# Designing a minibinder against a phage endonuclease

Phage endonuclease target, possibly a single domain: MISLRLPWPPKELSPNFRGHWAPISRAKKSYRTAARLTAMKALRHAESFDRFGGVRITYEFCPPTSRAYDRDNLAARMKAATDGISDALGMNDRGFHFAPVAISSKEKGGLVRVTIESLKEGV

Starting binder: NSEEKEERALALEIPNKAADVLVDIYIELDKLFKKSSGKDREKIDKILKIIEDLFDEIVEILPTAQ

The predicted pose of the binder on its target:
């Protein structure tokens, strides 16, 4: 099992965001990079993480404010992070199985906790 | 203003380019680490940990949600 802490996904990554393509493209690349670096570090320190049979990814959102959040919108904001995790694990996202997203306690600035579990159970 | 936009684009591009280079080095050193033993392994591990600290710093300066 690998655990990551990612910054809150930038507003440009929301499927509802409307704006110039350049800031959107930069936000996607930056968030993808943040996810990649964080996952690579976690992977090196994980003992016996076997990802051959695929992985389950859980996104737990710790929002920056107390307002109501749309779960489907939050999940969609994580596409760039998913790409970064794919880069770090060296595996196609066809092997990714997503648990329902979770919304947790408010955190200043927001936070996303990511859990990556091997689907090849160590039974 | 076009100069401000260019400076902002470059500021974002530099950390991402630095990350790409560091990732390439990290991958090769990790391969070497796995083949190494004794003092060589310890030295490579130290370098890998320094690179991981740089990963943390790059993540901090990347433009993410504020």
């Amino acid at each position: 099992m690998i655990s990551l802490r990612l910054p809150w996904p930038p507003k440009e990554l929301s499927p509802n965001f409307r704006g110039h393509w350049a800031p959107i493209s930069r936000a996607k690349k930056s968030y993808r990079t943040a996810a990649r670096l964080t996952a690579m570090k976690a992977l090196r320190h994980a003992e016996s993480f076997d990802r051959f049979g695929g992985v389950r990814i859980t996104y737990e959102f710790c929002p920056p404010t107390s307002r109501a959040y749309d779960r489907d919108n939050l999940a969609a904001r994580m596409k760039a992070a998913t790409d970064g995790i794919s880069d770090a694990l060296g595996m196609n996202d066809r092997g990714f199985h997503f648990a329902p997203v979770a919304i947790s306690s408010k955190e200043k600035g927001g936070l996303v906790r990511v859990t990556i579990e091997s689907l090849k159970e160590g039974v | 203003n076009s100069e401000e936009k260019e400076e902002r684009a470059l500021a974002l591009e530099i950390p991402n380019k630095a990350a790409d280079v560091l990732v390439d080095i990290y991958i090769e050193l990790d391969k070497l680490f796995k083949k190494s033993s004794g003092k060589d392994r310890e030295k490579i591990d130290k370098i890998l940990k320094i690179i991981e600290d740089l990963f943390d710093e790059i993540v901090e300066i990347l433009p993410t949600a504020q």

All structures here are modelled, and every effect on binding is a computed judgement of the modelled interface, not a measurement.

## Asp30Ser/Glu52Ile

What happens when the starting binder takes Asp30Ser/Glu52Ile? Predicted affinity is far lower. Glu52 in the parent lies against the target's Lys41 and His45, hydrogen-bonds to that histidine and forms a salt bridge with target Arg44, which binder Asp30 only grazes. The mutant docks differently, with Ile52 against target Thr33. Removing acids from beside a basic patch is a plausible cause, though the substitutions cannot be judged separately.

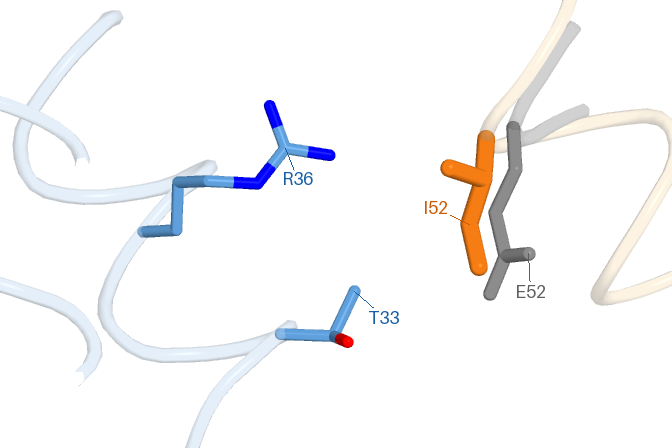
Glu52Ile near target Thr33 and Arg36, with the parent overlaid on the mutant's pose: old side chain gray, new one orange, target residues blue. The close-ups each come from a single predicted structure, whose polar contacts are dashed; some don't hold up in repeat predictions, and the text doesn't count them.

## Leu62Ser

How does Leu62Ser fare in the binder's second helix? It is predicted to diminish binding greatly. Leucine covers the target's Ser30, Thr33 and Ala34, whereas the small, polar serine makes no lasting contact. Binder Asn16 also loses its hydrogen bonds, and binder Asp20 its salt bridge to target Arg36, suggesting that the leucine helps seat both helices.

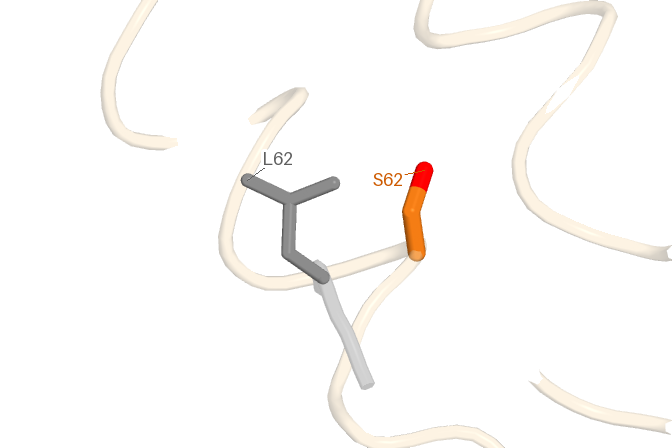
Leu62Ser, with the parent overlaid on the mutant's pose and no target residue near enough to draw.

## Lys49Arg/Pro63Gln

What does Lys49Arg/Pro63Gln do? The pair is predicted to boost binding, and this mutant becomes the parent. Where Pro63 only brushes the target's Pro10 and Ser30, Gln63 rests against target Pro7. Binder Gln66 now reaches target Pro10, although binder Leu62 loses touch with target Ala34. Arg49 puts a positive charge close to target Arg44, hardly an obvious benefit. Removing proline may let the helix end settle against the target loop, but this mutant alone cannot assign credit.

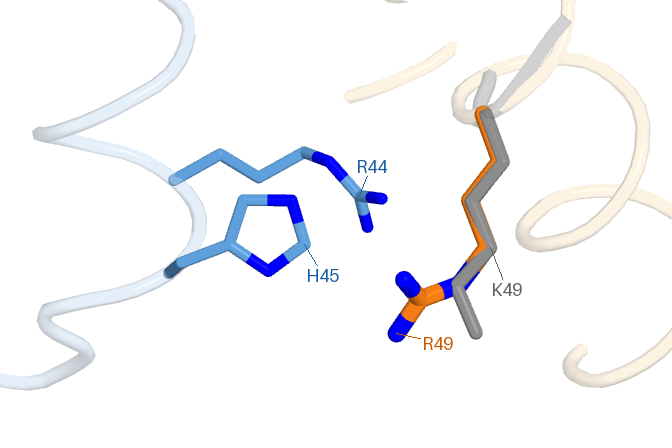
Lys49Arg beside the target's Arg44 and His45.

## Asp20Tyr/Glu52Leu

What follows from Asp20Tyr/Glu52Leu? Predicted affinity is much lower, and the mutant cannot be placed reliably on the target. In this parent, Asp20 only skims target Lys29 and Arg36, while Glu52 keeps its bonds to target Arg44 and His45. Leucine can make neither bond. Suspicion again falls on losing Glu52, but the tyrosine may contribute.

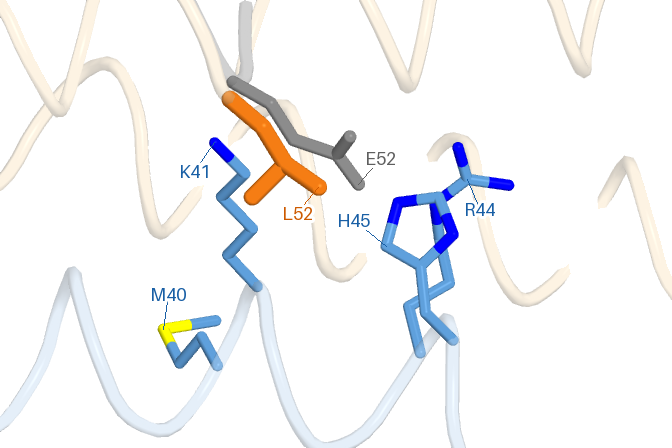
Glu52Leu overlaid on the parent's pose, with target Met40, Lys41, Arg44 and His45.

## Asn1Met

Does Asn1Met make a difference? Predicted affinity is essentially unchanged, and the parent stays. Neither residue makes lasting contact with the target from the binder's N-terminus, so the greasier side chain apparently has nothing to bury against.

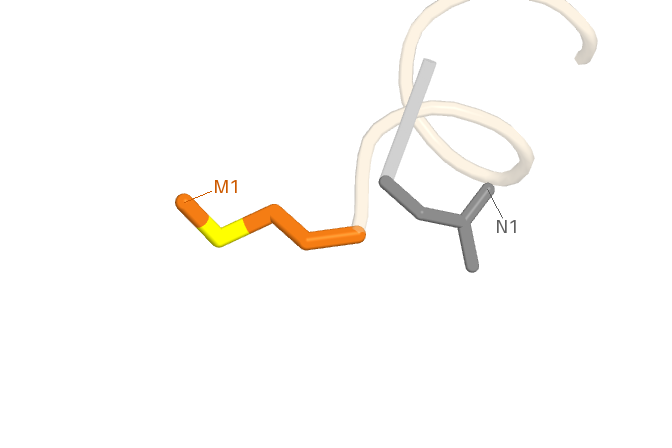
Asn1Met, with no target residue close enough to show.

## Ala19Asn/Leu48Val

What is the effect of Ala19Asn/Leu48Val? This pair is predicted to diminish binding sharply. Ala19 sits against the target's hydrophobic Leu37; the larger, polar asparagine meets target Thr33 instead. Val48 still touches target Arg44, as leucine does. Binder Asp30 gains a salt bridge to that arginine, but hydrogen bonds vanish from binder Asn16 to target Thr33 and from binder Tyr26 to Arg44. Either substitution could be disturbing the fit.

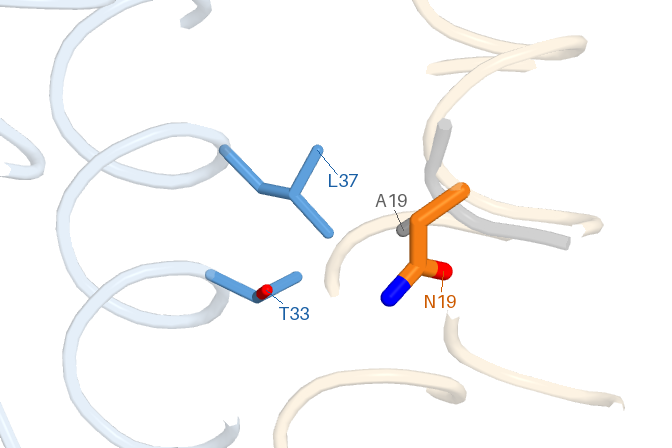
Ala19Asn with the target's Thr33 and Leu37.

## Asp20Glu

What comes of lengthening an acid with Asp20Glu? Predicted affinity stays about level, so the substitution is not kept. Glutamate forms a salt bridge with target Lys29, which aspartate only skims. Such pairs often add little when exposed, because water already solvates both charges well.

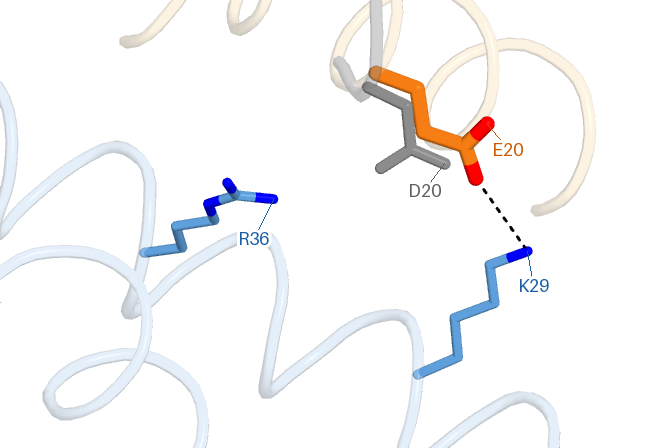
Asp20Glu alongside target Lys29 and Arg36.

## Asn16Leu

How does the binder respond to Asn16Leu? There is little change in predicted affinity, and the parent is retained. Asparagine touches target Lys29 and hydrogen-bonds to target Ser30 and Thr33. Leucine gives up those bonds but nestles against Lys29 and Thr33, so nonpolar contact seems a fair exchange here.

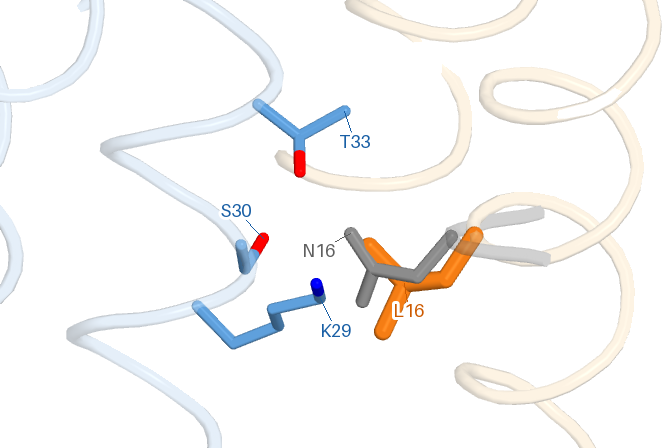
Asn16Leu with target Lys29, Ser30 and Thr33.

## Ala9Val/Glu13Lys

Where does Ala9Val/Glu13Lys leave the design? Predicted affinity is lower. Ala9 touches target Arg26, and valine loses that contact. Binder position 13 has no lasting target contact as either residue. Valine's weaker preference for helices, or the charge reversal facing a basic target, could be responsible; the pair leaves this open.

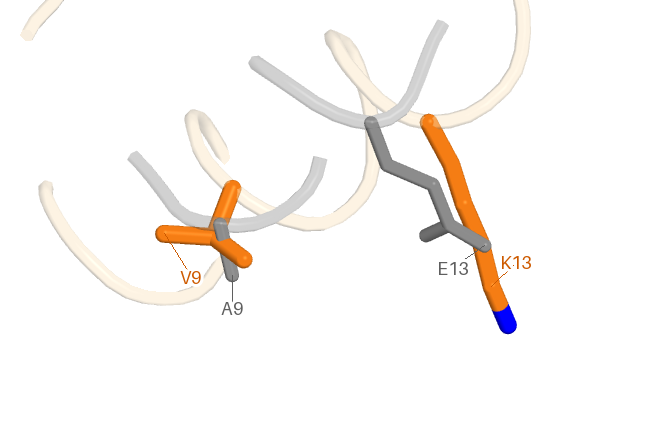
Ala9Val/Glu13Lys, with the parent overlaid on the mutant's pose and no target residue in drawing range.

## Asp30Gln

What about Asp30Gln? It is predicted to diminish binding severely. The parent's Asp30 lies against target Arg44. With the neutral glutamine, the binder adopts another pose, in which Gln30 hydrogen-bonds to the target's Ser30, including its backbone. The acid probably helps hold the original arrangement, which could also partly explain Asp30Ser/Glu52Ile.

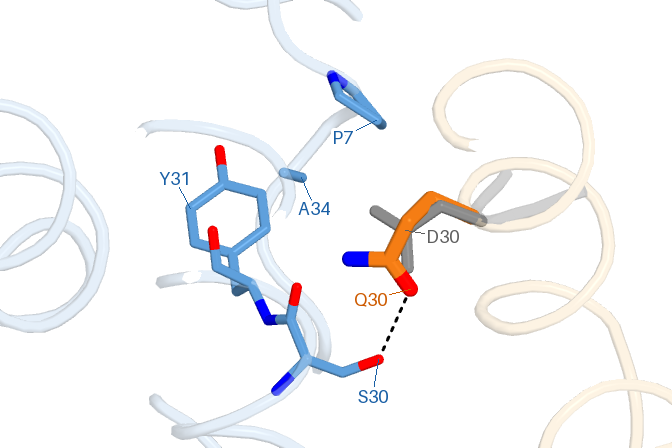
Asp30Gln near target Pro7, Ser30, Tyr31 and Ala34, with the parent overlaid on the mutant's pose.

## Tyr26Ile/Arg49His

How does Tyr26Ile/Arg49His compare with the parent? Predicted affinity is far lower. Tyr26 lies across target Met40 and Arg44 and hydrogen-bonds to the arginine; isoleucine contacts target Leu37 instead. His49 just brushes target His45. The binder shifts, gaining a salt bridge from its Asp30 to Arg44 but losing contacts from its Leu12 and Asn16. Losing the tyrosine is the likelier cause, though it is not isolated here.

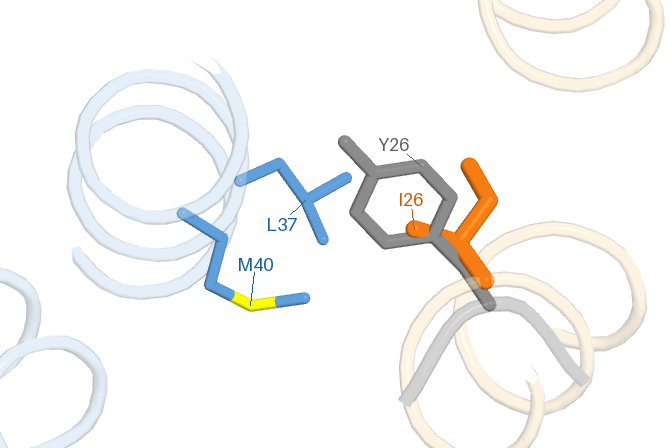
Tyr26Ile near target Leu37 and Met40, with the parent overlaid on the mutant's pose.

## Arg49Lys

What if Arg49Lys restores the original lysine? Predicted affinity hardly moves, so the parent keeps Arg49. Lysine only grazes target Arg44 and His45, where arginine brings its charge close to Arg44. Because this mutant retains Gln63, it points to Pro63Gln as the source of the earlier gain.

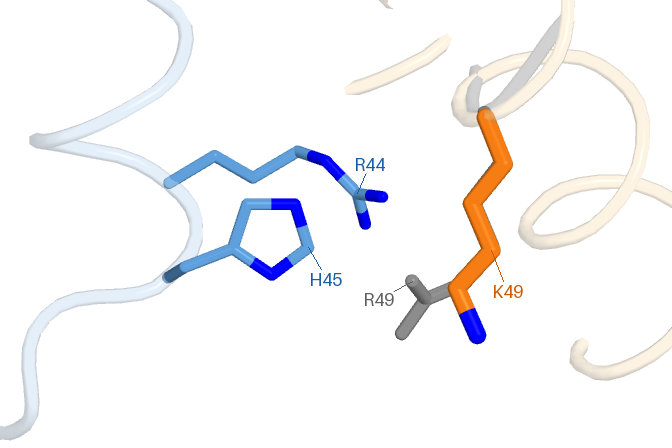
Arg49Lys beside target Arg44 and His45.

## Leu12Asp/Leu48Gln

What results from Leu12Asp/Leu48Gln? Together they are predicted to diminish binding greatly. Leu12 rests against target Arg26 and Leu48 against target Arg44, and arginine's hydrocarbon stem can suit such nonpolar partners. The mutant binds in a different orientation, with Asp12 making no lasting contact and Gln48 hydrogen-bonding to Arg26. Either loss may matter, and an acid placed near an arginine need not pair with it.

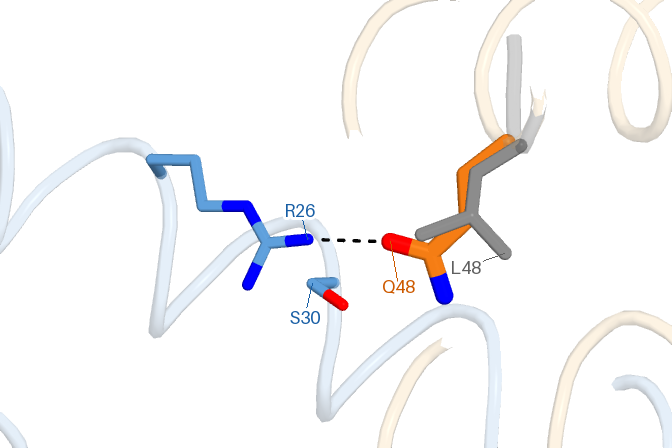
Leu48Gln near target Arg26 and Ser30, with the parent overlaid on the mutant's pose.

## Ala9Tyr

What does a large ring do in Ala9Tyr? Predicted affinity is much the same, and the parent stands. Tyrosine touches target Arg26 just as alanine does. This position evidently has room, so bulk alone is unlikely to explain Ala9Val/Glu13Lys.

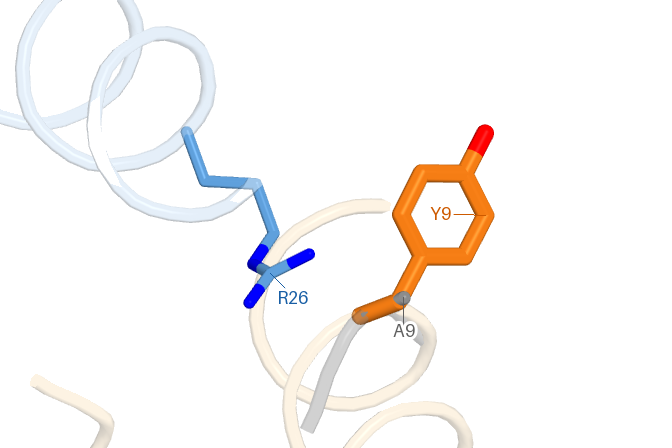
Ala9Tyr beside the target's Arg26.

## Pro15Ala

Does Pro15Ala, in the binder's first helix, matter? Predicted affinity is higher, and the mutant becomes the parent. Neither residue has a lasting target contact, though binder Leu62 regains its contact with target Ala34. Proline lacks the backbone amide hydrogen that a helix needs, so alanine may steady the helix and improve the fit indirectly.

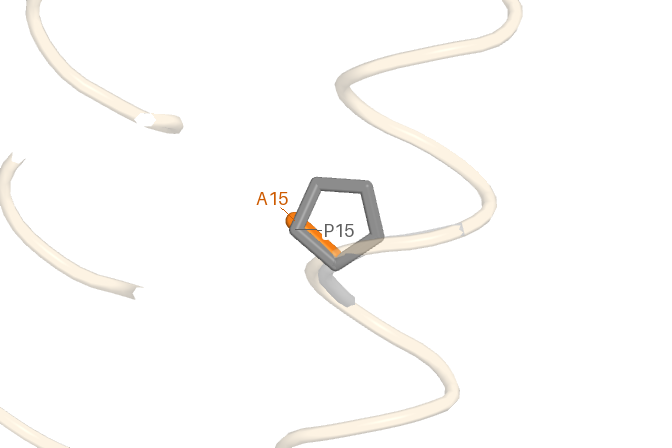
Pro15Ala, with no target residue near enough to draw.

## Tyr26Ile

How does Tyr26Ile behave on its own? Predicted affinity is much lower. Isoleucine again meets target Leu37, giving up tyrosine's contact with target Met40 and its hydrogen bond to target Arg44. A new salt bridge from binder Asp30 to Arg44 does not compensate. This substitution is costly without Arg49His, probably because isoleucine lacks tyrosine's reach and hydroxyl.

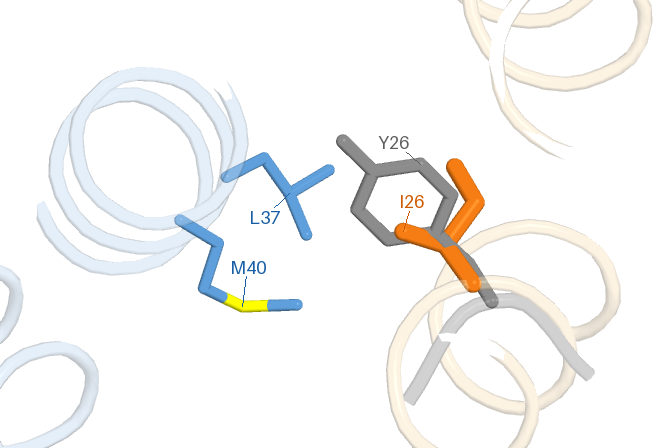
Tyr26Ile with target Leu37 and Met40, the parent overlaid on the mutant's pose.

## Phe55Ile

What happens when Phe55Ile exchanges one hydrophobic residue for another? It is predicted to diminish binding markedly. Both side chains touch target Leu37, and binder Val23 even gains contact with target Arg36, so the contacts do not explain the drop. The broad ring may fill the space better or support the binder's own fold.

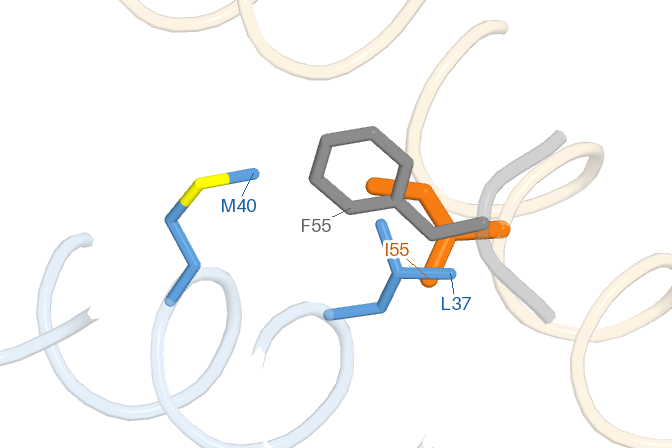
Phe55Ile with the target's Leu37 and Met40.

## What this target wants from a binder

The best design carries Pro15Ala/Lys49Arg/Pro63Gln. It has a confidently modelled interface and far higher predicted affinity than the starting binder.

Final binder: NSEEKEERALALEIANKAADVLVDIYIELDKLFKKSSGKDREKIDKILRIIEDLFDEIVEILQTAQ

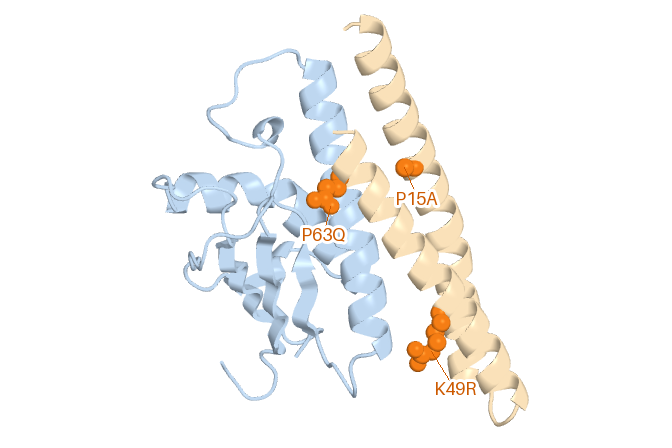
The final complex, with the target pale blue, the binder pale orange and side chains that differ from the start as orange spheres.

The predictions favor nonpolar cover along the target helix. Binder Leu62 lies over target Ser30, Thr33 and Ala34, while binder Ala19, Phe55, Ile58 and Val59 surround target Leu37. Serine at 62 and isoleucine at 55 are both best avoided.

Around the target's basic Lys41, Arg44 and His45, they favor binder Tyr26, with its ring and hydroxyl, and acids. Binder Asp30 has direct support, Glu52 has support only from double mutants, and Asp45 and Asp56 form salt bridges that go untested. Binder Leu12, Ala19 and Leu48 also look worth keeping, again on evidence from paired substitutions.

Binder positions 1, 9, 16, 20 and 49 tolerate some variation, without predicted gain. The predictions instead favor replacing the binder's helical prolines, with alanine at 15 and glutamine at 63, where the helix end meets the target's Pro7 loop. They give no reason to trade the central ring and nonpolar contacts for an extra salt bridge.